The target was a bacteriocin immunity protein from Leuconostoc, or possibly one domain of it: MNRKKTQFWQMVNEIATDSSSDISRQEREILAHANQNMEHGIDDIKVAEDLKYKLSEQFITQGRLSATLVPIQSELLRLYLGYGRRDNISL

The starting binder was a nanobody (VHH) of 112 residues: EVQLVESGGGLVQAGGSLRLSCVASGINIKGKLMAWYRQPPGNERDWVATIKRRVTLYADSVKGRFTVSRDNAKNTLYLQMNSLEPEDTATYYCWDSANQIWGQGTLVTVSS

Predicted complex (target, then binder):
């Protein structure tokens, strides 16, 4: 996994594990799940695909993401371009 | 009262460099999630960079040219901007996640 991807997952972990992060309970659970999958050695492309889906689903159901996570969603889409498109998701 | 005050903006030629400062008061920024945003004239505010502890993320448009850092002793966040392009012209804002506060902004104008 390259340096940019490593820094991305470190930021996800920092946000999820800091109780002072300004994110909702559901958003924290979504990030924590991604952290668990990364820790269990699940392929980062698959973890990213699942995370893309869950953040999109959160946005659809709640109408918005916390401002803290907007850069996370943007960087996720950029680093893992071409994965997680709804018409091609088999999860 | 928590305040963020940006400075260091100005007029610079393309290819030049600037360093922006964001001095915080009323909070200690050590380790906390801080970000830089920018608003180009007539456009929405765009994310530029985020720092939490020692981890940094950058928007693709500034990656390799901009560096976010912080000086805990001075309670100050920095944005070093190199190889500036006219498309970097914007008002730059410092943002504190925990208190959800913005600075007043500092204008950067990059001329050809």

The site on the target was mostly helical. It included a stretch with K4, Q7, F8, Q10, M11, E14 and I15, another with A67, T68, P71, I72, E75 and R78, and the loop residues D18, S20, S21 and D22. It thus mixed nonpolar surface with hydroxyl groups and charges. Numbering runs sequentially along each chain, without an antibody scheme.

All structures and outcomes here were computed, so they are plausible predictions that no measurement has confirmed. Every mutation was made in the binder, and each candidate was compared with the parent sequence, the best design up to that point. The first parent was the starting nanobody, which the model could not place reliably on the target.

## Candidate 1: S97V

S97V, in CDR3, ranked lower than the parent sequence. It traded a small hydroxyl side chain for a branched, nonpolar one. Neither version had a dependable position on the target, so no contact could account for the drop.

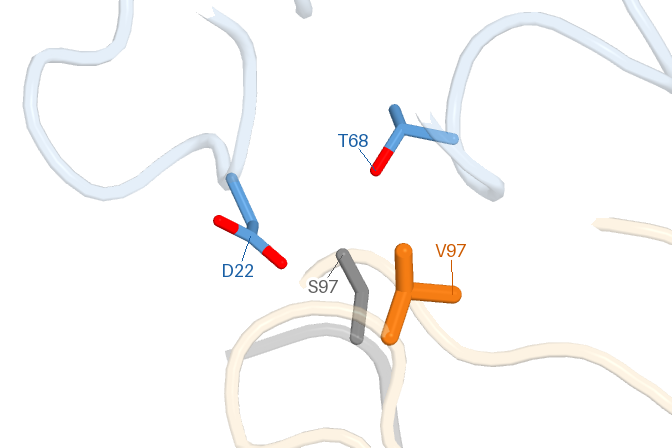
S97V is shown near target D22 and T68, with the old side chain gray, the new one orange and target residues blue, as in all the close-ups. Throughout, dashed lines are the polar contacts of just the one model drawn; some don't hold up in repeat predictions, and the text doesn't count them.

## Candidate 2: K52Q

K52Q, in CDR2, was predicted to be harmful. Glutamine removed the positive charge while keeping a flexible, polar side chain. The docking remained uncertain, leaving the cause unknown.

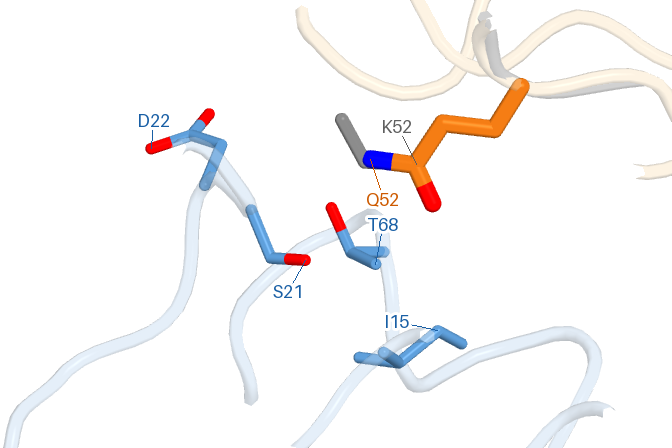
K52Q is shown with target I15, S21, D22 and T68, with the old binder laid onto the new pose.

## Candidate 3: R53K+Y58F

R53K+Y58F left the ranking essentially unchanged, and the parent sequence was retained. Both CDR2 mutations were conservative, one keeping a positive charge and the other an aromatic ring. With no settled interface, this said little about what either position needed.

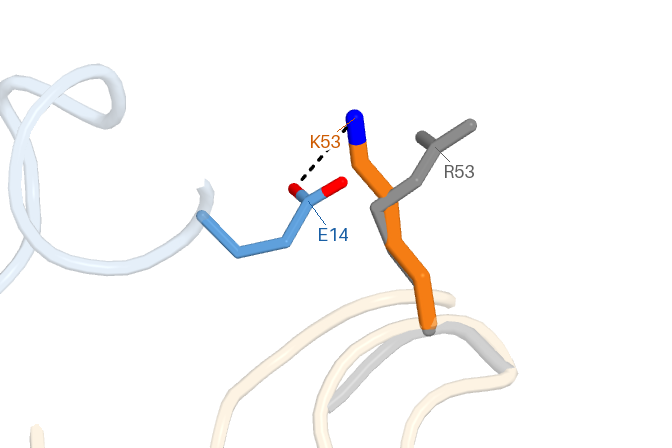
R53K is shown beside target E14.

## Candidate 4: S97N

S97N was inferior by the score. Asparagine could still form hydrogen bonds, but it was larger than serine, and the complex stayed poorly defined. Neither a polar nor a nonpolar replacement had matched this serine, for reasons the structures did not reveal.

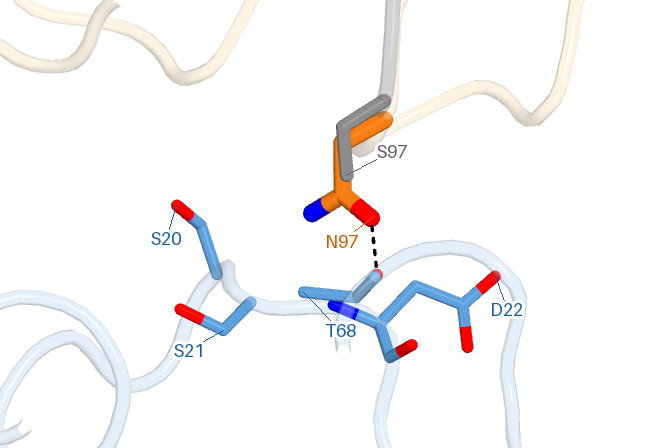
S97N is shown with target S20, S21, D22 and T68.

## Candidate 5: V55K+T56I

With V55K+T56I, the design ranked lower. The pair put a charge at one CDR2 position and removed a hydroxyl from the next. There were no trustworthy contacts to compare, and the two effects could not be separated.

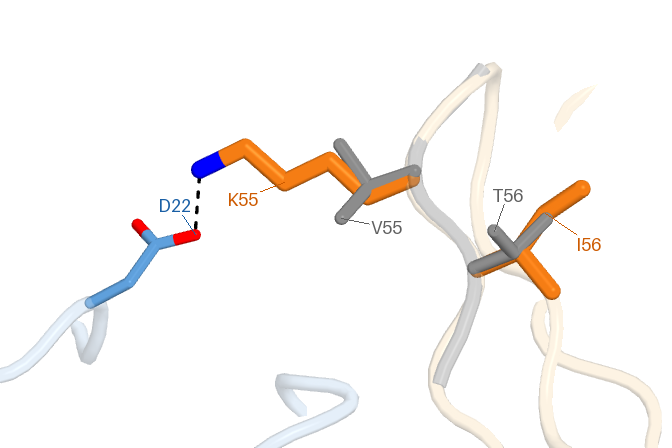
V55K+T56I is shown near target D22, with the old binder superimposed on the new pose.

## Candidate 6: K52R

K52R proved inferior by the score. Arginine preserved the positive charge but carried it on a broader guanidinium group. The model still found no convincing placement, so the loss went unexplained.

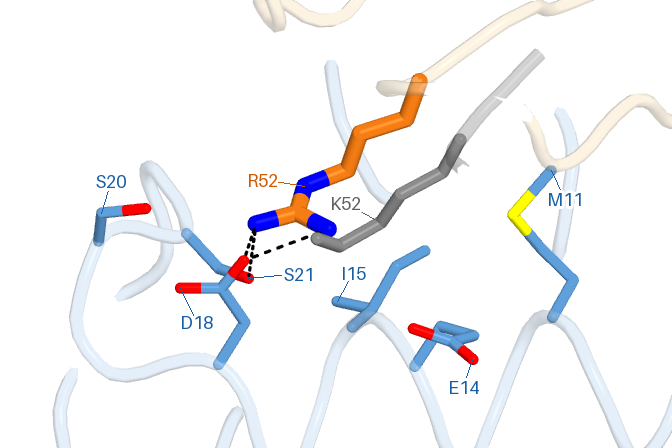
K52R is shown with target M11, E14, I15, D18, S20 and S21.

## Candidate 7: L33D+V55T

L33D+V55T was predicted to be harmful. It made two nonpolar positions more polar, adding a carboxylate in CDR1 and a hydroxyl in CDR2. Such groups are generally costly to bury without partners, but the pose was too uncertain to show whether that applied here.

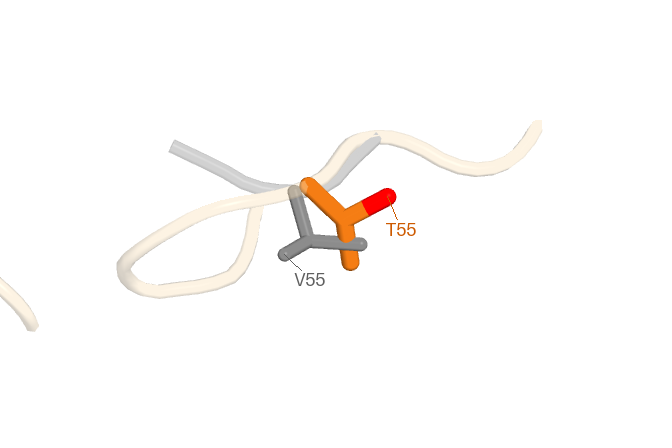
V55T is shown with the old binder laid onto the new pose and no target residue close enough to draw.

## Candidate 8: V55Y+T56K

V55Y+T56K ranked below the parent sequence, which was still the starting nanobody. It brought a large ring and a positive charge into CDR2 without yielding a reliable complex. Every replacement of V55 had come with a second mutation, so none established the valine's own importance.

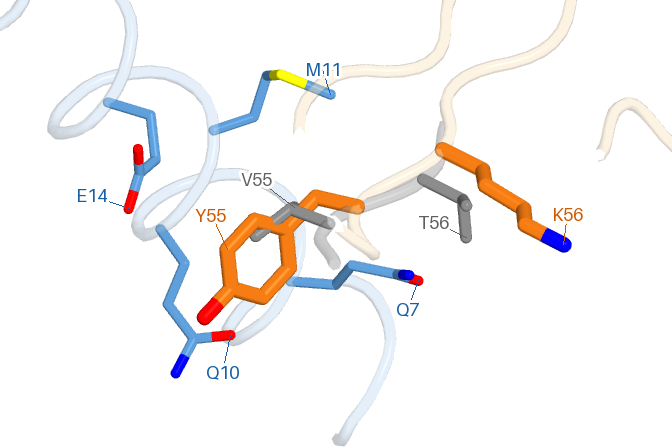
V55Y+T56K is shown with target Q7, Q10, M11 and E14.

## Candidate 9: T50I+Q100Y

T50I+Q100Y was superior by the score and became the parent sequence. For the first time, the model placed the nanobody with confidence. In CDR2, I50 rested against target M11 and P71, while Y100 in CDR3 lay against target D22 and A67.

Both new side chains offered more nonpolar surface, which may have helped to settle the binder on the site. Because they arrived together, this comparison could credit neither one alone.

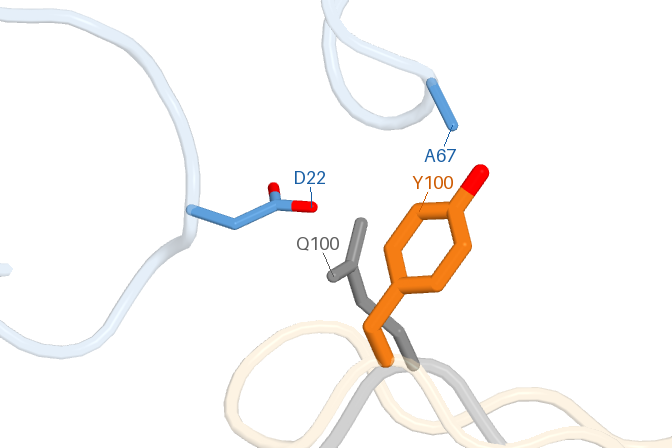
Q100Y is shown with target D22 and A67.

## Candidate 10: L33I+K52Y

L33I+K52Y ranked far lower, and the well-defined pose was lost. In the parent sequence, binder L33 touched target T68. Binder K52 lay along target M11, E14 and D18 and formed a salt bridge with E14.

Tyrosine could not form that bridge and may have been too bulky, while isoleucine moved the branch at position 33 closer to the backbone. Either mutation could have disturbed the fit.

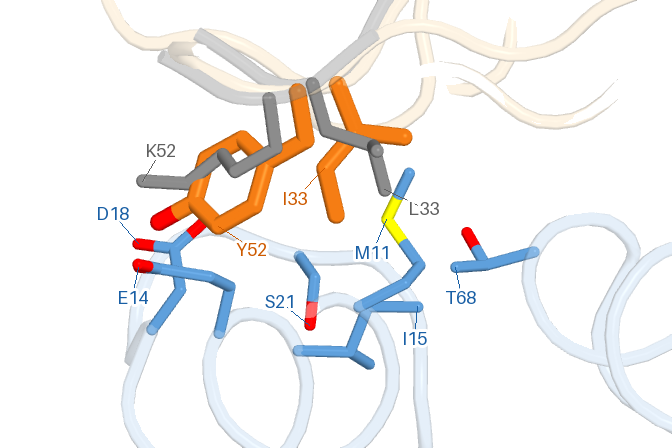
L33I+K52Y is shown with target M11, E14, I15, D18, S21 and T68.

## Candidate 11: K52I

K52I was far superior by the score and was carried forward. Isoleucine kept the lysine's contacts with target M11, E14 and D18, although it gave up the salt bridge to E14. Other contacts appeared as well: binder V55 met target E14, binder L57 met target E75, and framework D60 formed a salt bridge with target K4.

The bridge from position 52 was therefore dispensable, despite the acidic neighbors. A compact, branched side chain probably fitted against target M11 better than the long lysine did, letting more of the binder reach the surface.

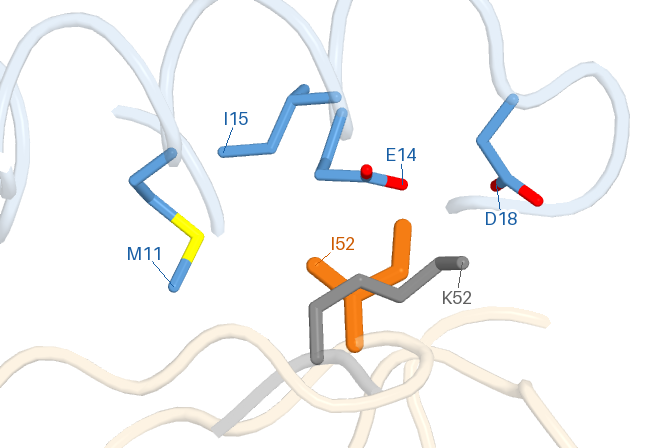
K52I is shown with target M11, E14, I15 and D18.

## Candidate 12: A98L

A98L, in CDR3, was predicted to be harmful and was dropped. Leucine touched target S20, just as alanine had. Binder K32 also gained a contact with S20, and the backbone of binder L33 formed a hydrogen bond to it.

These additions did not explain the lower rank. One possibility was that a large nonpolar group suited this polar target loop poorly. In any case, extra contacts did not guarantee a better design.

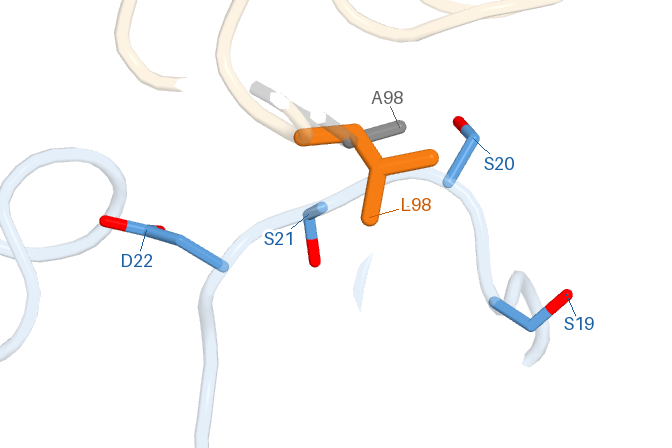
A98L is shown with target S19, S20, S21 and D22.

## Candidate 13: S97R+Y100K

With S97R+Y100K, the design ranked much lower and could no longer be docked reliably. Binder S97 had sat against target S21, with hydrogen bonds to T68 and to both the side chain and backbone of D22. Binder Y100 had covered target D22 and A67.

Positive charges near an aspartate might look attractive, but these replaced a close hydrogen-bonding arrangement and an aromatic contact. A need for a small hydroxyl at position 97 would also fit the earlier valine and asparagine results, though the loss of Y100 may have contributed here.

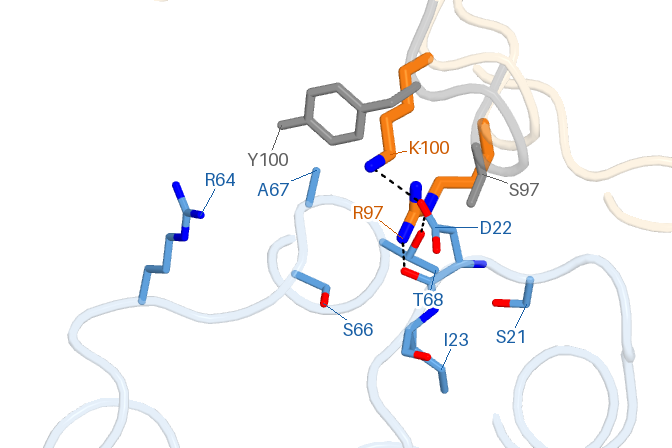
S97R+Y100K is shown with target S21, D22, I23, R64, S66, A67 and T68.

## Candidate 14: I50T

I50T, a return to the starting residue, was predicted to be very helpful and gave the new parent sequence. Isoleucine had touched target M11 and P71, whereas threonine touched only M11. The contacts alone did not explain the gain, although the smaller side chain may have let its neighbors seat more comfortably.

This reversal suggested that Q100Y had been the useful half of candidate 9. That remained an inference, since K52I had changed the surroundings in the meantime.

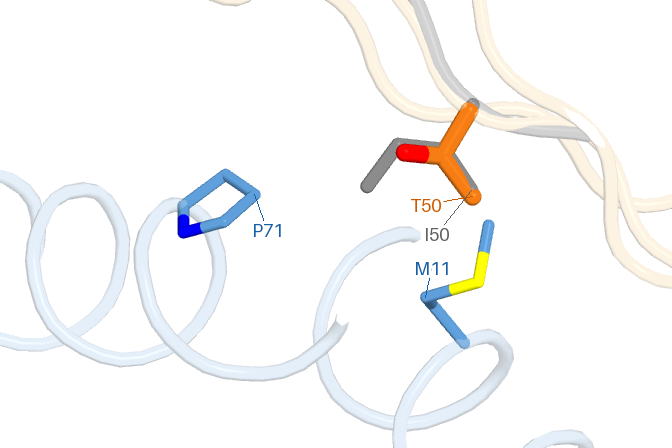
I50T is shown with target M11 and P71.

## Candidate 15: I52L+A98K

I52L+A98K was far inferior by the score, and the placement became uncertain again. Binder I52 had fitted against target M11, E14 and D18, and binder A98 against target S20. Leucine had the same volume as isoleucine but a different branch point, while lysine added length and charge at position 98. Enlarging A98 had been unfavorable before, so I52L could not be assigned the loss by itself.

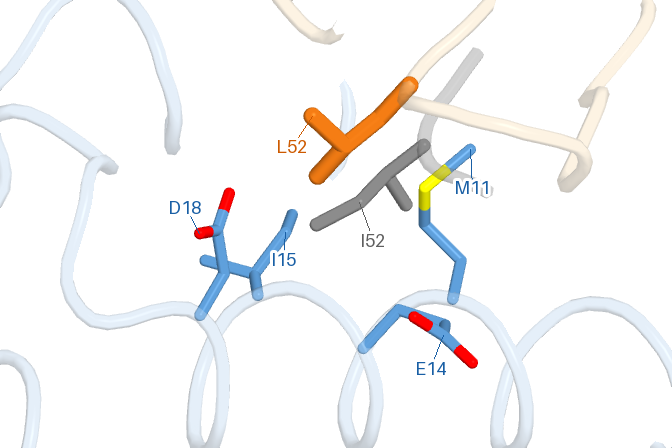
I52L is shown with target M11, E14, I15 and D18.

## Candidate 16: I52M

I52M ranked far below the parent sequence. The isoleucine's contacts with target M11, E14 and D18 gave way to a complex that the model could not resolve. Since methionine was also nonpolar and came as a lone mutation, hydrophobicity was evidently not enough. The position probably needed isoleucine's shorter, stiffer shape, branched next to the backbone.

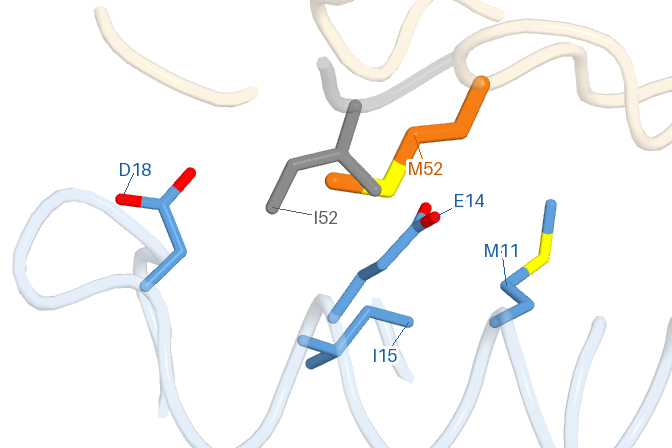
I52M is shown with target M11, E14, I15 and D18.

## The final design and what the target favored

The best design was candidate 14, which amounted to K52I+Q100Y on the starting nanobody: EVQLVESGGGLVQAGGSLRLSCVASGINIKGKLMAWYRQPPGNERDWVATIIRRVTLYADSVKGRFTVSRDNAKNTLYLQMNSLEPEDTATYYCWDSANYIWGQGTLVTVSS

It ranked far higher than the start, and its interface was predicted with confidence.

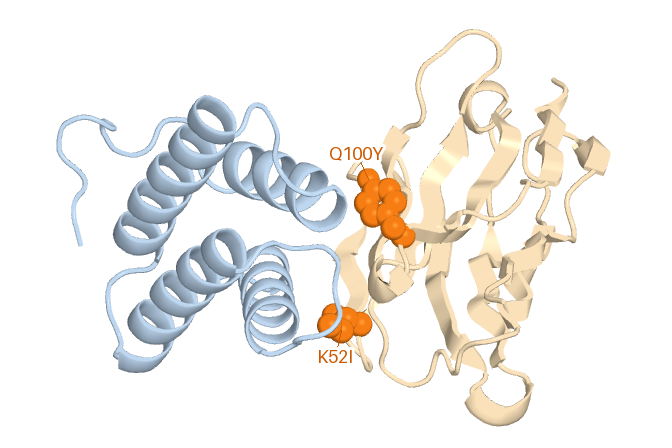
The whole final complex is shown with the target pale blue, the binder pale orange and the side chains that differ from the start as orange spheres.

The predictions favored compact side chains around target M11, which was contacted by binder T50, I52, V55 and L57. The clearest preferences were isoleucine at 52 and threonine over isoleucine at 50. Binder L33 added contacts with target I15 and T68, and framework W47 with target P71.

At the target's loop, the predictions favored small residues, with binder S97 hydrogen bonding to target D22 and T68 and binder A98 beside target S20. Aromatic side chains lay nearby, as binder W95 met target D22 and A67 and binder Y100 met A67.

Modelled salt bridges joined binder R53 to target E14, binder D60 to target R78, and binder K63 to target E75, although K63 also lay near the like charge of R78. None of these positions was tested alone.

Overall, the predictions favored keeping I52, T50, S97, A98 and probably Y100. They argued against long or bulky side chains at 52, larger ones at 97 and 98, and adding positive charge merely because an acidic target residue lay close by.